The starting design is a 120-residue nanobody aimed at the zinc-binding loop region of a homing endonuclease domain-containing protein from Branchiostoma floridae.

Target sequence: MAAFYRQRPSNVQEASLRYRIVTKTFVSAEGCIIWKGARTRKGYGKMKVTSGGREETLSPHRLLYFLDSGLDNLDPTMQVSHLCHEKRCVNLAHLSLEQNVVNQQRKNCFAEKHCMGHPQHPDCIIIH

Starting nanobody: QVQLQESGGGLVQAGGSLRLSCAASGSTFIIILVDWDRQAPGKQRELVATIAVGGLTFYADSVKGRFTISRDNAKNTVYLQMNSLKPEDTAVYYCNAFVQFTEERQEDYWGQGTQVTVSS

Predicted starting complex, target first:
Amino acid sequence: MAAFYRQRPSNVQEASLRYRIVTKTFVSAEGCIIWKGARTRKGYGKMKVTSGGREETLSPHRLLYFLDSGLDNLDPTMQVSHLCHEKRCVNLAHLSLEQNVVNQQRKNCFAEKHCMGHPQHPDCIIIH
Amino acid sequence: QVQLQESGGGLVQAGGSLRLSCAASGSTFIIILVDWDRQAPGKQRELVATIAVGGLTFYADSVKGRFTISRDNAKNTVYLQMNSLKPEDTAVYYCNAFVQFTEERQEDYWGQGTQVTVSS
């Protein structure tokens, strides 16, 4: 459980983290904003963040979502899902904060190449 | 190659407004991020505002609520709307862009600056 998400960083740290993420990306032909940094074995982005003298490994897409959201904290039981199904994407327009059950529904939509709809949540972005 | 041209600076009274423009021209490119920085005489250059791909924005605490950054992708132009200006906003304002030419090639570019002077 990442302690970083229990409170907001300072404005200076927030600016630095946003810059670090965005300058390690490229824009794909499909409109995704693709993380070029380190990745987990499952293909998600990862990055090291030092706060209060402690180092944590965070996901760039989850971090960027949190920074932009204005939330005081990020609930560890919530998922930041990729609507586009590109694990490296950090485009906020392709991200949705949701319960795990909704995230699991999206896997079926991707497998079927058709969004089946998600009550109170955005539709998937199906990229061919 | 990309060239950045700032415009819209000038002399304005306190409480007034200005809109700065940063126009990017050159080879085919995508603007990933634009910063507006400012530097007053005898002071260090400071970040004022950022706009990045995906609609991300950032503002320094000293300008939050008074300045708004925006972009017009059709014109490759980024704007800084400055309202409720104060004498301490007096500075040369620079736009800086991180630009993508290909998925593997990104480069930084710097404008020459535009003077903003706010009289009391």

Numbering runs sequentially along each chain, not by an antibody scheme. Every structure and outcome here is computed, not measured.

The nanobody lies across a helical stretch of the target and the strands beside it. Its CDR1 touches target Tyr19, Val22 and Val27. CDR2 covers target Asn11, Ala15 and Val22 and reaches Ile33, Leu64, Asp68 and Leu92, while the framework adds hydrogen bonds to Asn11. CDR3 meets target Thr23, Phe26, Val27 and Lys36. Each variant is built on the best design so far and compared with it.

## I30G + G54M

In CDR1, Ile30 rests on target Val27; in CDR2, Gly54 grazes target Ile33 and Asn91. Any predicted binding penalty from I30G + G54M?

Yes, a large one. The model cannot place this variant with confidence, so its contacts are unknown. Losing a hydrophobic side chain or crowding the space beside the glycine could be responsible.

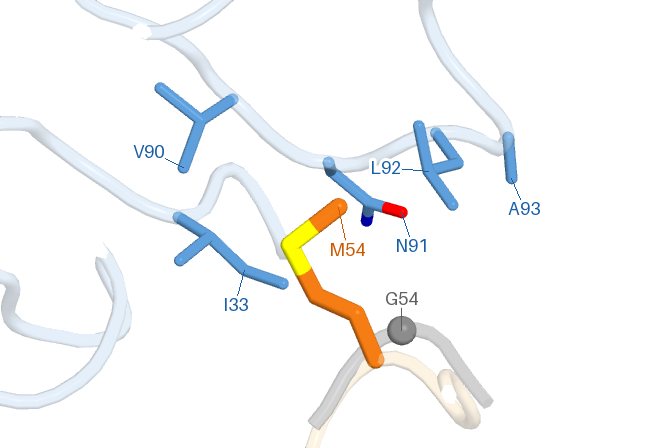
G54M, laid onto the earlier pose, near target Ile33, Asn91 and Leu92, with the old side chain gray, the new one orange and target residues blue. Each close-up shows one of several predicted models, with close polar atoms joined by dashes; the text follows the consensus of the predictions, so the two can differ.

## V53I + L56E + T57E

In CDR2, Val53 touches target Ile33, Leu56 sits against target Leu64, Asp68 and Leu92, and Thr57 brushes target Arg18. Is the V53I + L56E + T57E variant worth pursuing for binding?

No, it is predicted to bind worse. The pose shifts: Glu56 hydrogen-bonds to target Tyr19, and the other two replacements find no lasting partner. A negative charge probably suits a site of two leucines and an aspartate poorly.

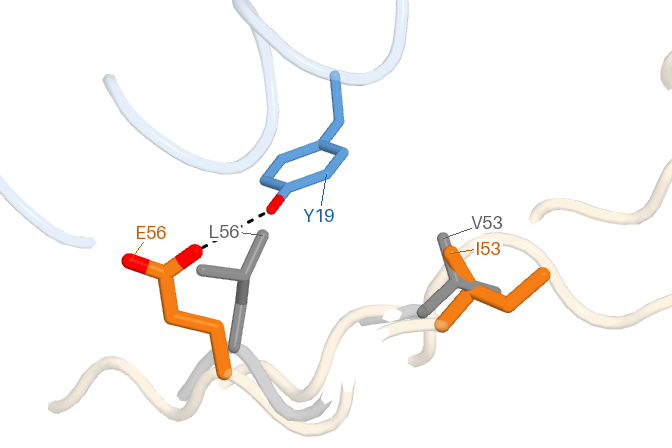
L56E and V53I with target Tyr19, the old binder laid onto the new pose.

## D35G + Y59F

Asp35 in CDR1 only skims target Tyr19, and Tyr59 in CDR2 hydrogen-bonds through its backbone to target Asn11. What's the predicted binding outcome of D35G + Y59F?

An improvement, and both replacements are carried forward. Phe59 keeps the backbone bond, while Gly35 has no stable contact. Binder Ile32, Val53 and Phe58 gain packing on target Val22, Val27 and Glu14 respectively, though binder Lys64 loses its bond to Asn11. The benefit may be indirect, with neighboring residues settling more closely.

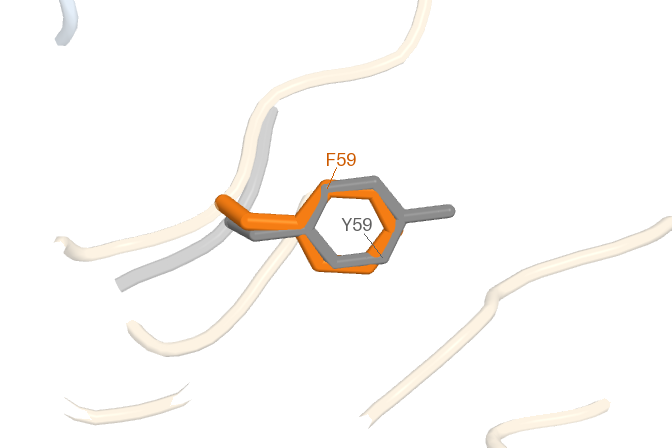
Y59F, with no target residue close enough to be drawn.

## L33W + F58N + F98Q

Leu33 in CDR1 lies on target Tyr19 and Val22. Phe58 in CDR2 spans target Asn11, Glu14, Ala15 and Arg18, and Phe98 in CDR3 touches target Thr23. Any predicted binding penalty from L33W + F58N + F98Q?

Yes, a penalty. Gln98 still meets Thr23, but Trp33 keeps only Tyr19 and Asn58 only Ala15 and Arg18. The backbone bonds from binder Phe59 and Asp61 to Asn11 also disappear. Thinner coverage of the helical surface is a plausible cause.

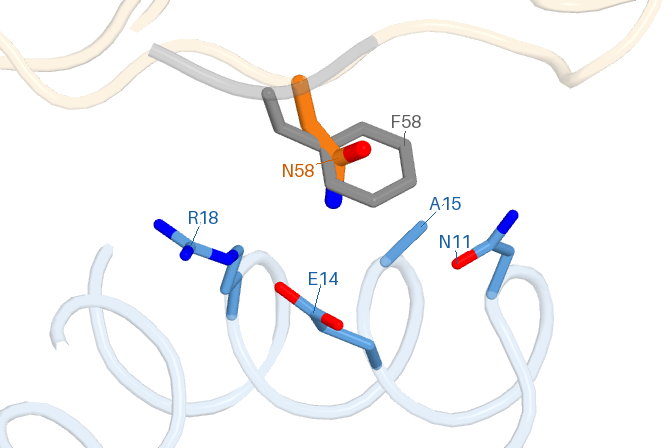
F58N beside target Asn11, Glu14, Ala15 and Arg18.

## L33M

Binder Leu33 packs against target Tyr19 and Val22. Is the L33M variant worth pursuing for binding?

Yes, it is predicted to bind better, and Met33 is kept. It touches the same two residues, while binder Ile32 and Val53 lose their packing on target Val22 and Val27. The contacts do not explain the gain, though a flexible, unbranched side chain may fit this hydrophobic patch more comfortably.

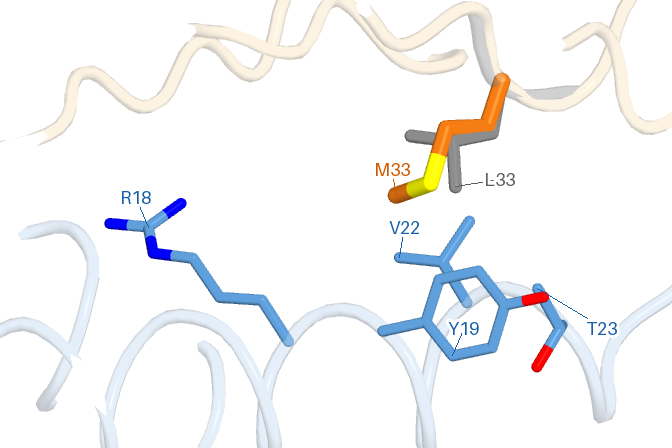
L33M among target Arg18, Tyr19, Val22 and Thr23.

## F58Y + E103D

Binder Phe58 covers the target helix from Asn11 to Arg18, and Glu103 in CDR3 leans on target Phe26. What's the predicted binding outcome of F58Y + E103D?

A large reduction, with no reliable pose to inspect. The added hydroxyl may lack room, or the shorter acid may fall short of Phe26. Chemically conservative replacements are not necessarily safe.

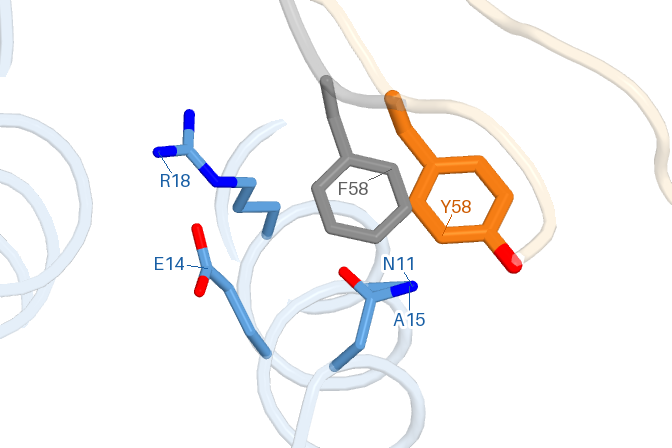
F58Y beside target Asn11, Glu14, Ala15 and Arg18.

## T57I + F98Y + D108S

Binder Thr57 brushes target Arg18. In CDR3, Phe98 rests on target Thr23 and Asp108 skims target Tyr19. Any predicted binding penalty from T57I + F98Y + D108S?

None; it's a bonus, and all three are carried forward. Tyr98 packs on target Val22 and Thr23 and hydrogen-bonds to the backbone of Thr23 and Thr25. Ile57 stays peripheral, and Ser108 has no steady partner. Binder Leu47, Glu103 and Gln106 gain contacts with target Ala15, Ala29 and Phe26 respectively, while Ile30 leaves Val27. A ring that both packs and hydrogen-bonds is an appealing explanation, but the tyrosine's share is not isolated.

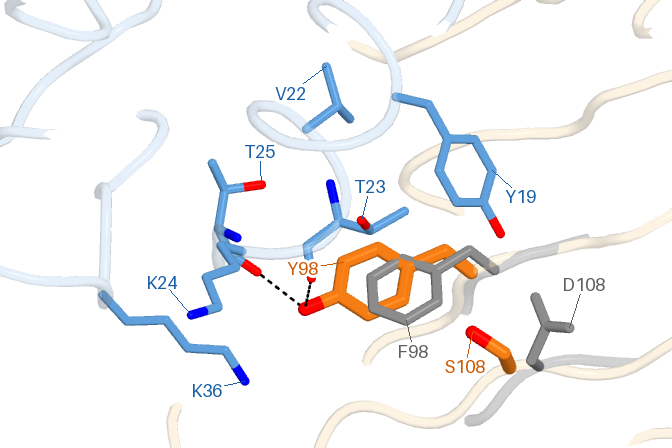
F98Y and D108S with target Tyr19, Val22, Thr23 and Thr25.

## V53M

Val53 in CDR2 touches target Ile33. Is the V53M variant worth pursuing for binding?

Not for binding; the prediction is essentially unchanged, so Val53 stays. Met53 reaches target Val27 instead of Ile33, apparently trading one hydrophobic contact for another of similar value.

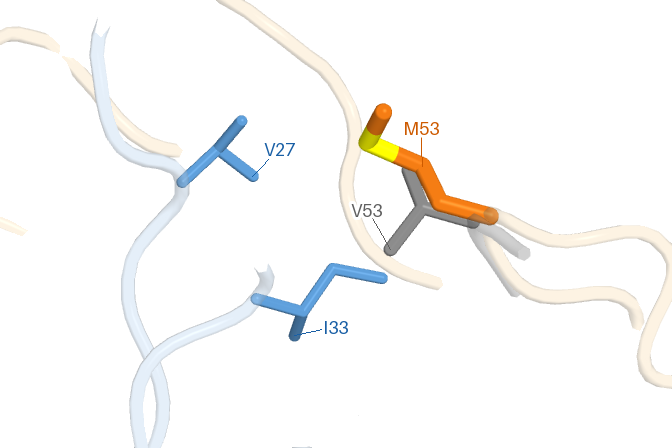
V53M near target Val27 and Ile33.

## Y98H

Binder Tyr98 packs on target Val22 and Thr23 and bonds to the backbone of Thr23 and Thr25. What's the predicted binding outcome of Y98H?

No meaningful shift, and Tyr98 remains. His98 keeps only the packing and backbone bond at Thr23. Binder Ile32 picks up Val22, while Glu103 and Gln106 lose their contacts with target Ala29 and Phe26 respectively. A ring that can hydrogen-bond at Thr23 may be enough.

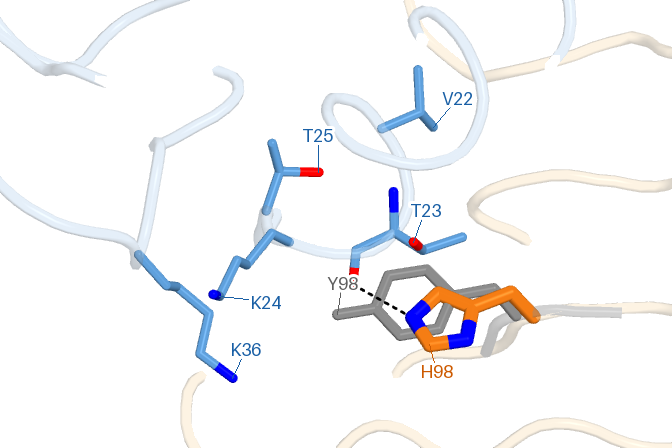
Y98H beside target Val22, Thr23 and Thr25.

## M33Q + G54S

Binder Met33 lies on target Tyr19 and Val22, and Gly54 grazes target Ile33 and Asn91. Any predicted binding penalty from M33Q + G54S?

Yes, a penalty. Gln33 holds Val22 but loses Tyr19. Ser54 remains marginal, and its neighbor Val53 lets go of target Ile33. A polar amide likely suits the hydrophobic patch less well than methionine, although the serine may contribute too.

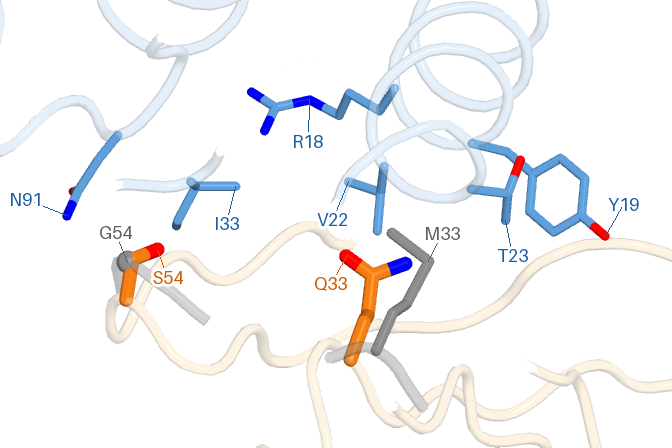
M33Q and G54S with target Tyr19, Val22, Ile33 and Asn91.

## V53I + G54N + Y98R

Binder Val53 touches target Ile33, Gly54 skims Ile33 and Asn91, and Tyr98 engages target Val22, Thr23 and Thr25. Is the V53I + G54N + Y98R variant worth pursuing for binding?

No, it is predicted to bind far worse. Ile53 adds target Val27, and Asn54 packs on target Ile33, Asn91 and Leu92 and bonds to the Val90 backbone. However, Arg98 keeps only packing on Thr23, and binder Met33, Leu47 and Leu56 lose target Tyr19, Ala15 and Leu64 respectively. The new contacts seem to come at the expense of the fit against the helices.

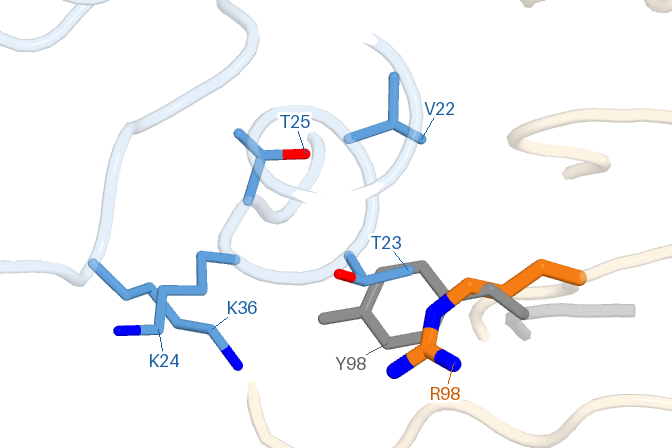
Y98R beside target Val22, Thr23, Lys24 and Thr25.

## L56A + F59M + Q106E

Binder Leu56 sits against target Leu64, Asp68 and Leu92, and the Phe59 backbone bonds to target Asn11. Gln106 in CDR3 touches target Phe26 and hydrogen-bonds to Lys36. What's the predicted binding outcome of L56A + F59M + Q106E?

A large reduction. Met59 preserves the backbone bond and Glu106 forms a salt bridge with Lys36, but Ala56 hardly reaches the leucine's partners. Binder Tyr98 also loses target Val22 and Thr25. The salt bridge probably cannot repay the missing hydrophobic packing.

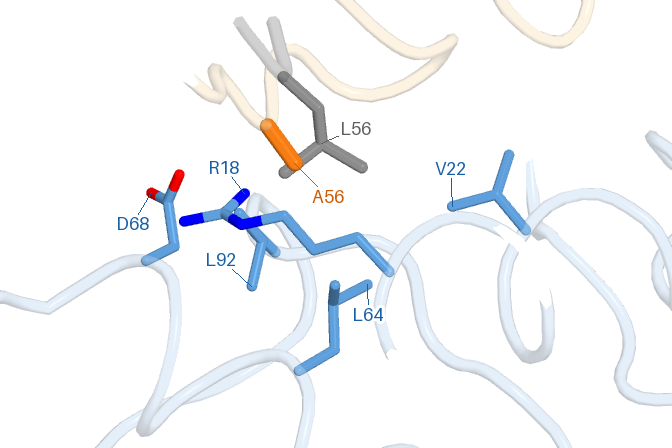
L56A facing target Arg18, Leu64, Asp68 and Leu92.

## I57F

Ile57 in CDR2 makes only glancing contact with target Arg18 and Asp68. Any predicted binding penalty from I57F?

None, and no bonus either, so Ile57 stays. Phe57 hydrogen-bonds to Arg18 through its backbone, but its ring finds nothing to pack on. This side chain probably points away from the interface.

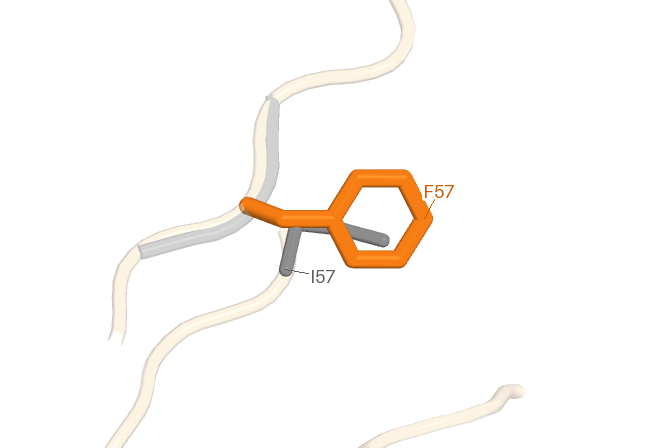
I57F, with no target residue close enough to be drawn.

## I32H + L56I

Ile32 in CDR1 lightly touches target Val22, Thr25, Phe26 and Val27, while binder Leu56 packs on target Leu64, Asp68 and Leu92. Is the I32H + L56I variant worth pursuing for binding?

No, it is predicted to bind worse. His32 packs on Val22, Thr25 and Phe26 and hydrogen-bonds to the first two. Ile56 keeps both leucines but loses Asp68, and binder Tyr98 loses Val22. Histidine may compete with the tyrosine for space, or isoleucine's branching may fit less well.

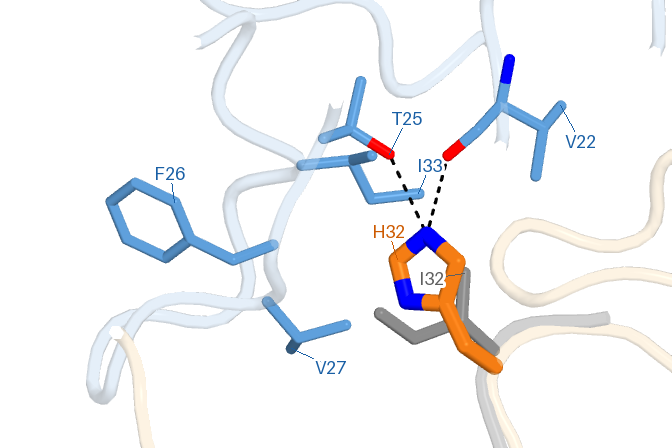
I32H among target Val22, Thr25, Phe26 and Val27.

## G54D + Y98R + E103R

Binder Gly54 grazes target Ile33 and Asn91, and Tyr98 engages target Val22, Thr23 and Thr25. Binder Glu103 touches target Phe26 and bonds to the Ala29 backbone. What's the predicted binding outcome of G54D + Y98R + E103R?

A large reduction. Asp54, Arg98 and Arg103 pack on Ile33, Thr23 and Phe26 respectively, but the old hydrogen bonds are gone. Binder Gln106 trades Phe26 and Lys36 for the Thr25 backbone. Added positive charge may be unwelcome near target Lys24 and Lys36, though both Arg98 variants also replace Gly54.

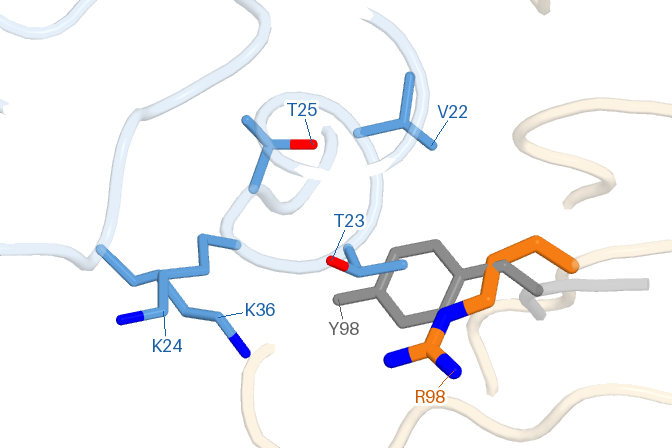
Y98R with target Thr23, Lys24, Thr25 and Lys36.

## F58D + F59Y + N96S

Binder Phe58 covers target Asn11, Glu14, Ala15 and Arg18, and the Phe59 backbone bonds to Asn11. Asn96 in CDR3 skims target Tyr19. Any predicted binding penalty from F58D + F59Y + N96S?

Yes, a penalty. Asp58 forms a salt bridge with Arg18 but sits close to the like-charged Glu14. Tyr59 and Ser96 hold no steady contact, and binder Asp61 loses its backbone bond to Asn11. A small acid seems a poor substitute for a broad ring on this surface of mixed charge.

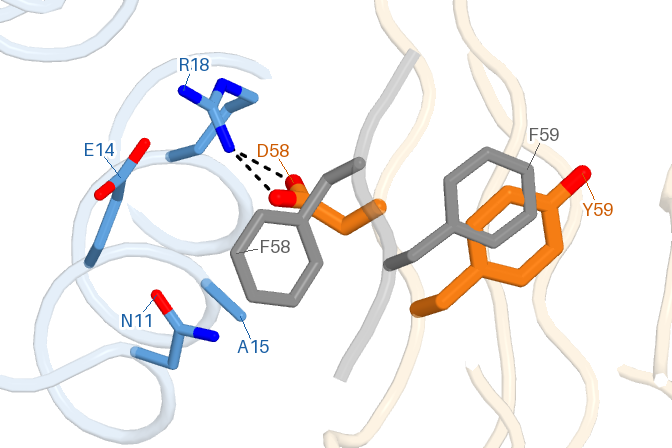
F58D and F59Y with target Asn11, Glu14, Ala15 and Arg18.

## Q100Y

Gln100 in CDR3 packs on target Phe26 and Val27 and hydrogen-bonds to the Val27 backbone. Is the Q100Y variant worth pursuing for binding?

No, it is predicted to bind far worse. Tyr100 retains only Phe26. Binder Tyr98 also loses target Val22 and Thr25, and Leu47 leaves target Ala15. The glutamine's amide likely pins CDR3 to the strand in a way the bulkier ring cannot.

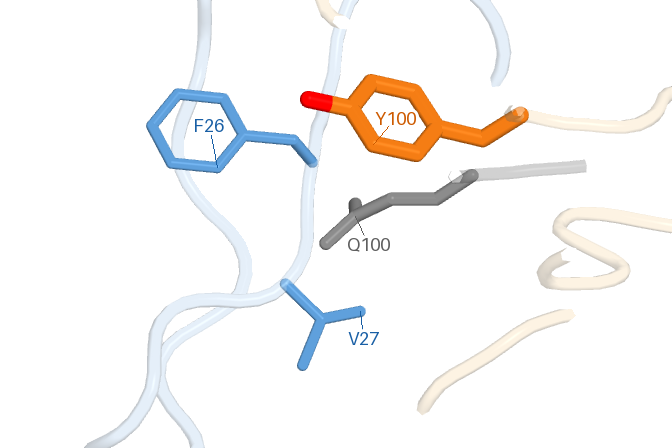
Q100Y beside target Phe26 and Val27.

## What the target wants

The best design overall carries L33M + D35G + T57I + Y59F + F98Y + D108S. It is predicted to bind far better than the start, with a confidently modelled interface.

Final nanobody: QVQLQESGGGLVQAGGSLRLSCAASGSTFIIIMVGWDRQAPGKQRELVATIAVGGLIFFADSVKGRFTISRDNAKNTVYLQMNSLKPEDTAVYYCNAYVQFTEERQESYWGQGTQVTVSS

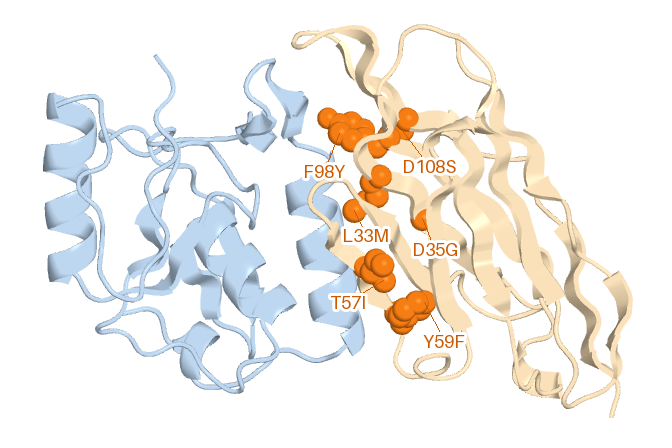
The final complex, with the target pale blue, the binder pale orange and side chains that differ from the start as orange spheres.

Against the target's helices, the predictions favor hydrophobic side chains: methionine at binder position 33 on Tyr19 and Val22, leucine at 56 on Leu64 and Leu92, and phenylalanine at 58 across Asn11 to Arg18. Binder residues 59 and 61 secure this region with hydrogen bonds to Asn11.

Along the strand, they favor side chains that both pack and bond to the target's backbone: tyrosine or histidine at 98 for Thr23, and glutamine at 100 for Val27. Binder Glu103 and Gln106 add support around target Phe26. Position 53 accepts valine or methionine, and 57 accepts isoleucine or phenylalanine.

The clearest thing to avoid is tyrosine in place of Gln100. The predictions also disfavor variants that replace Gly54, Leu56 or Phe58, or put arginine at 98, although these changes only appear in combinations. An extra salt bridge or contact is not expected to help if it costs the existing packing and backbone hydrogen bonds.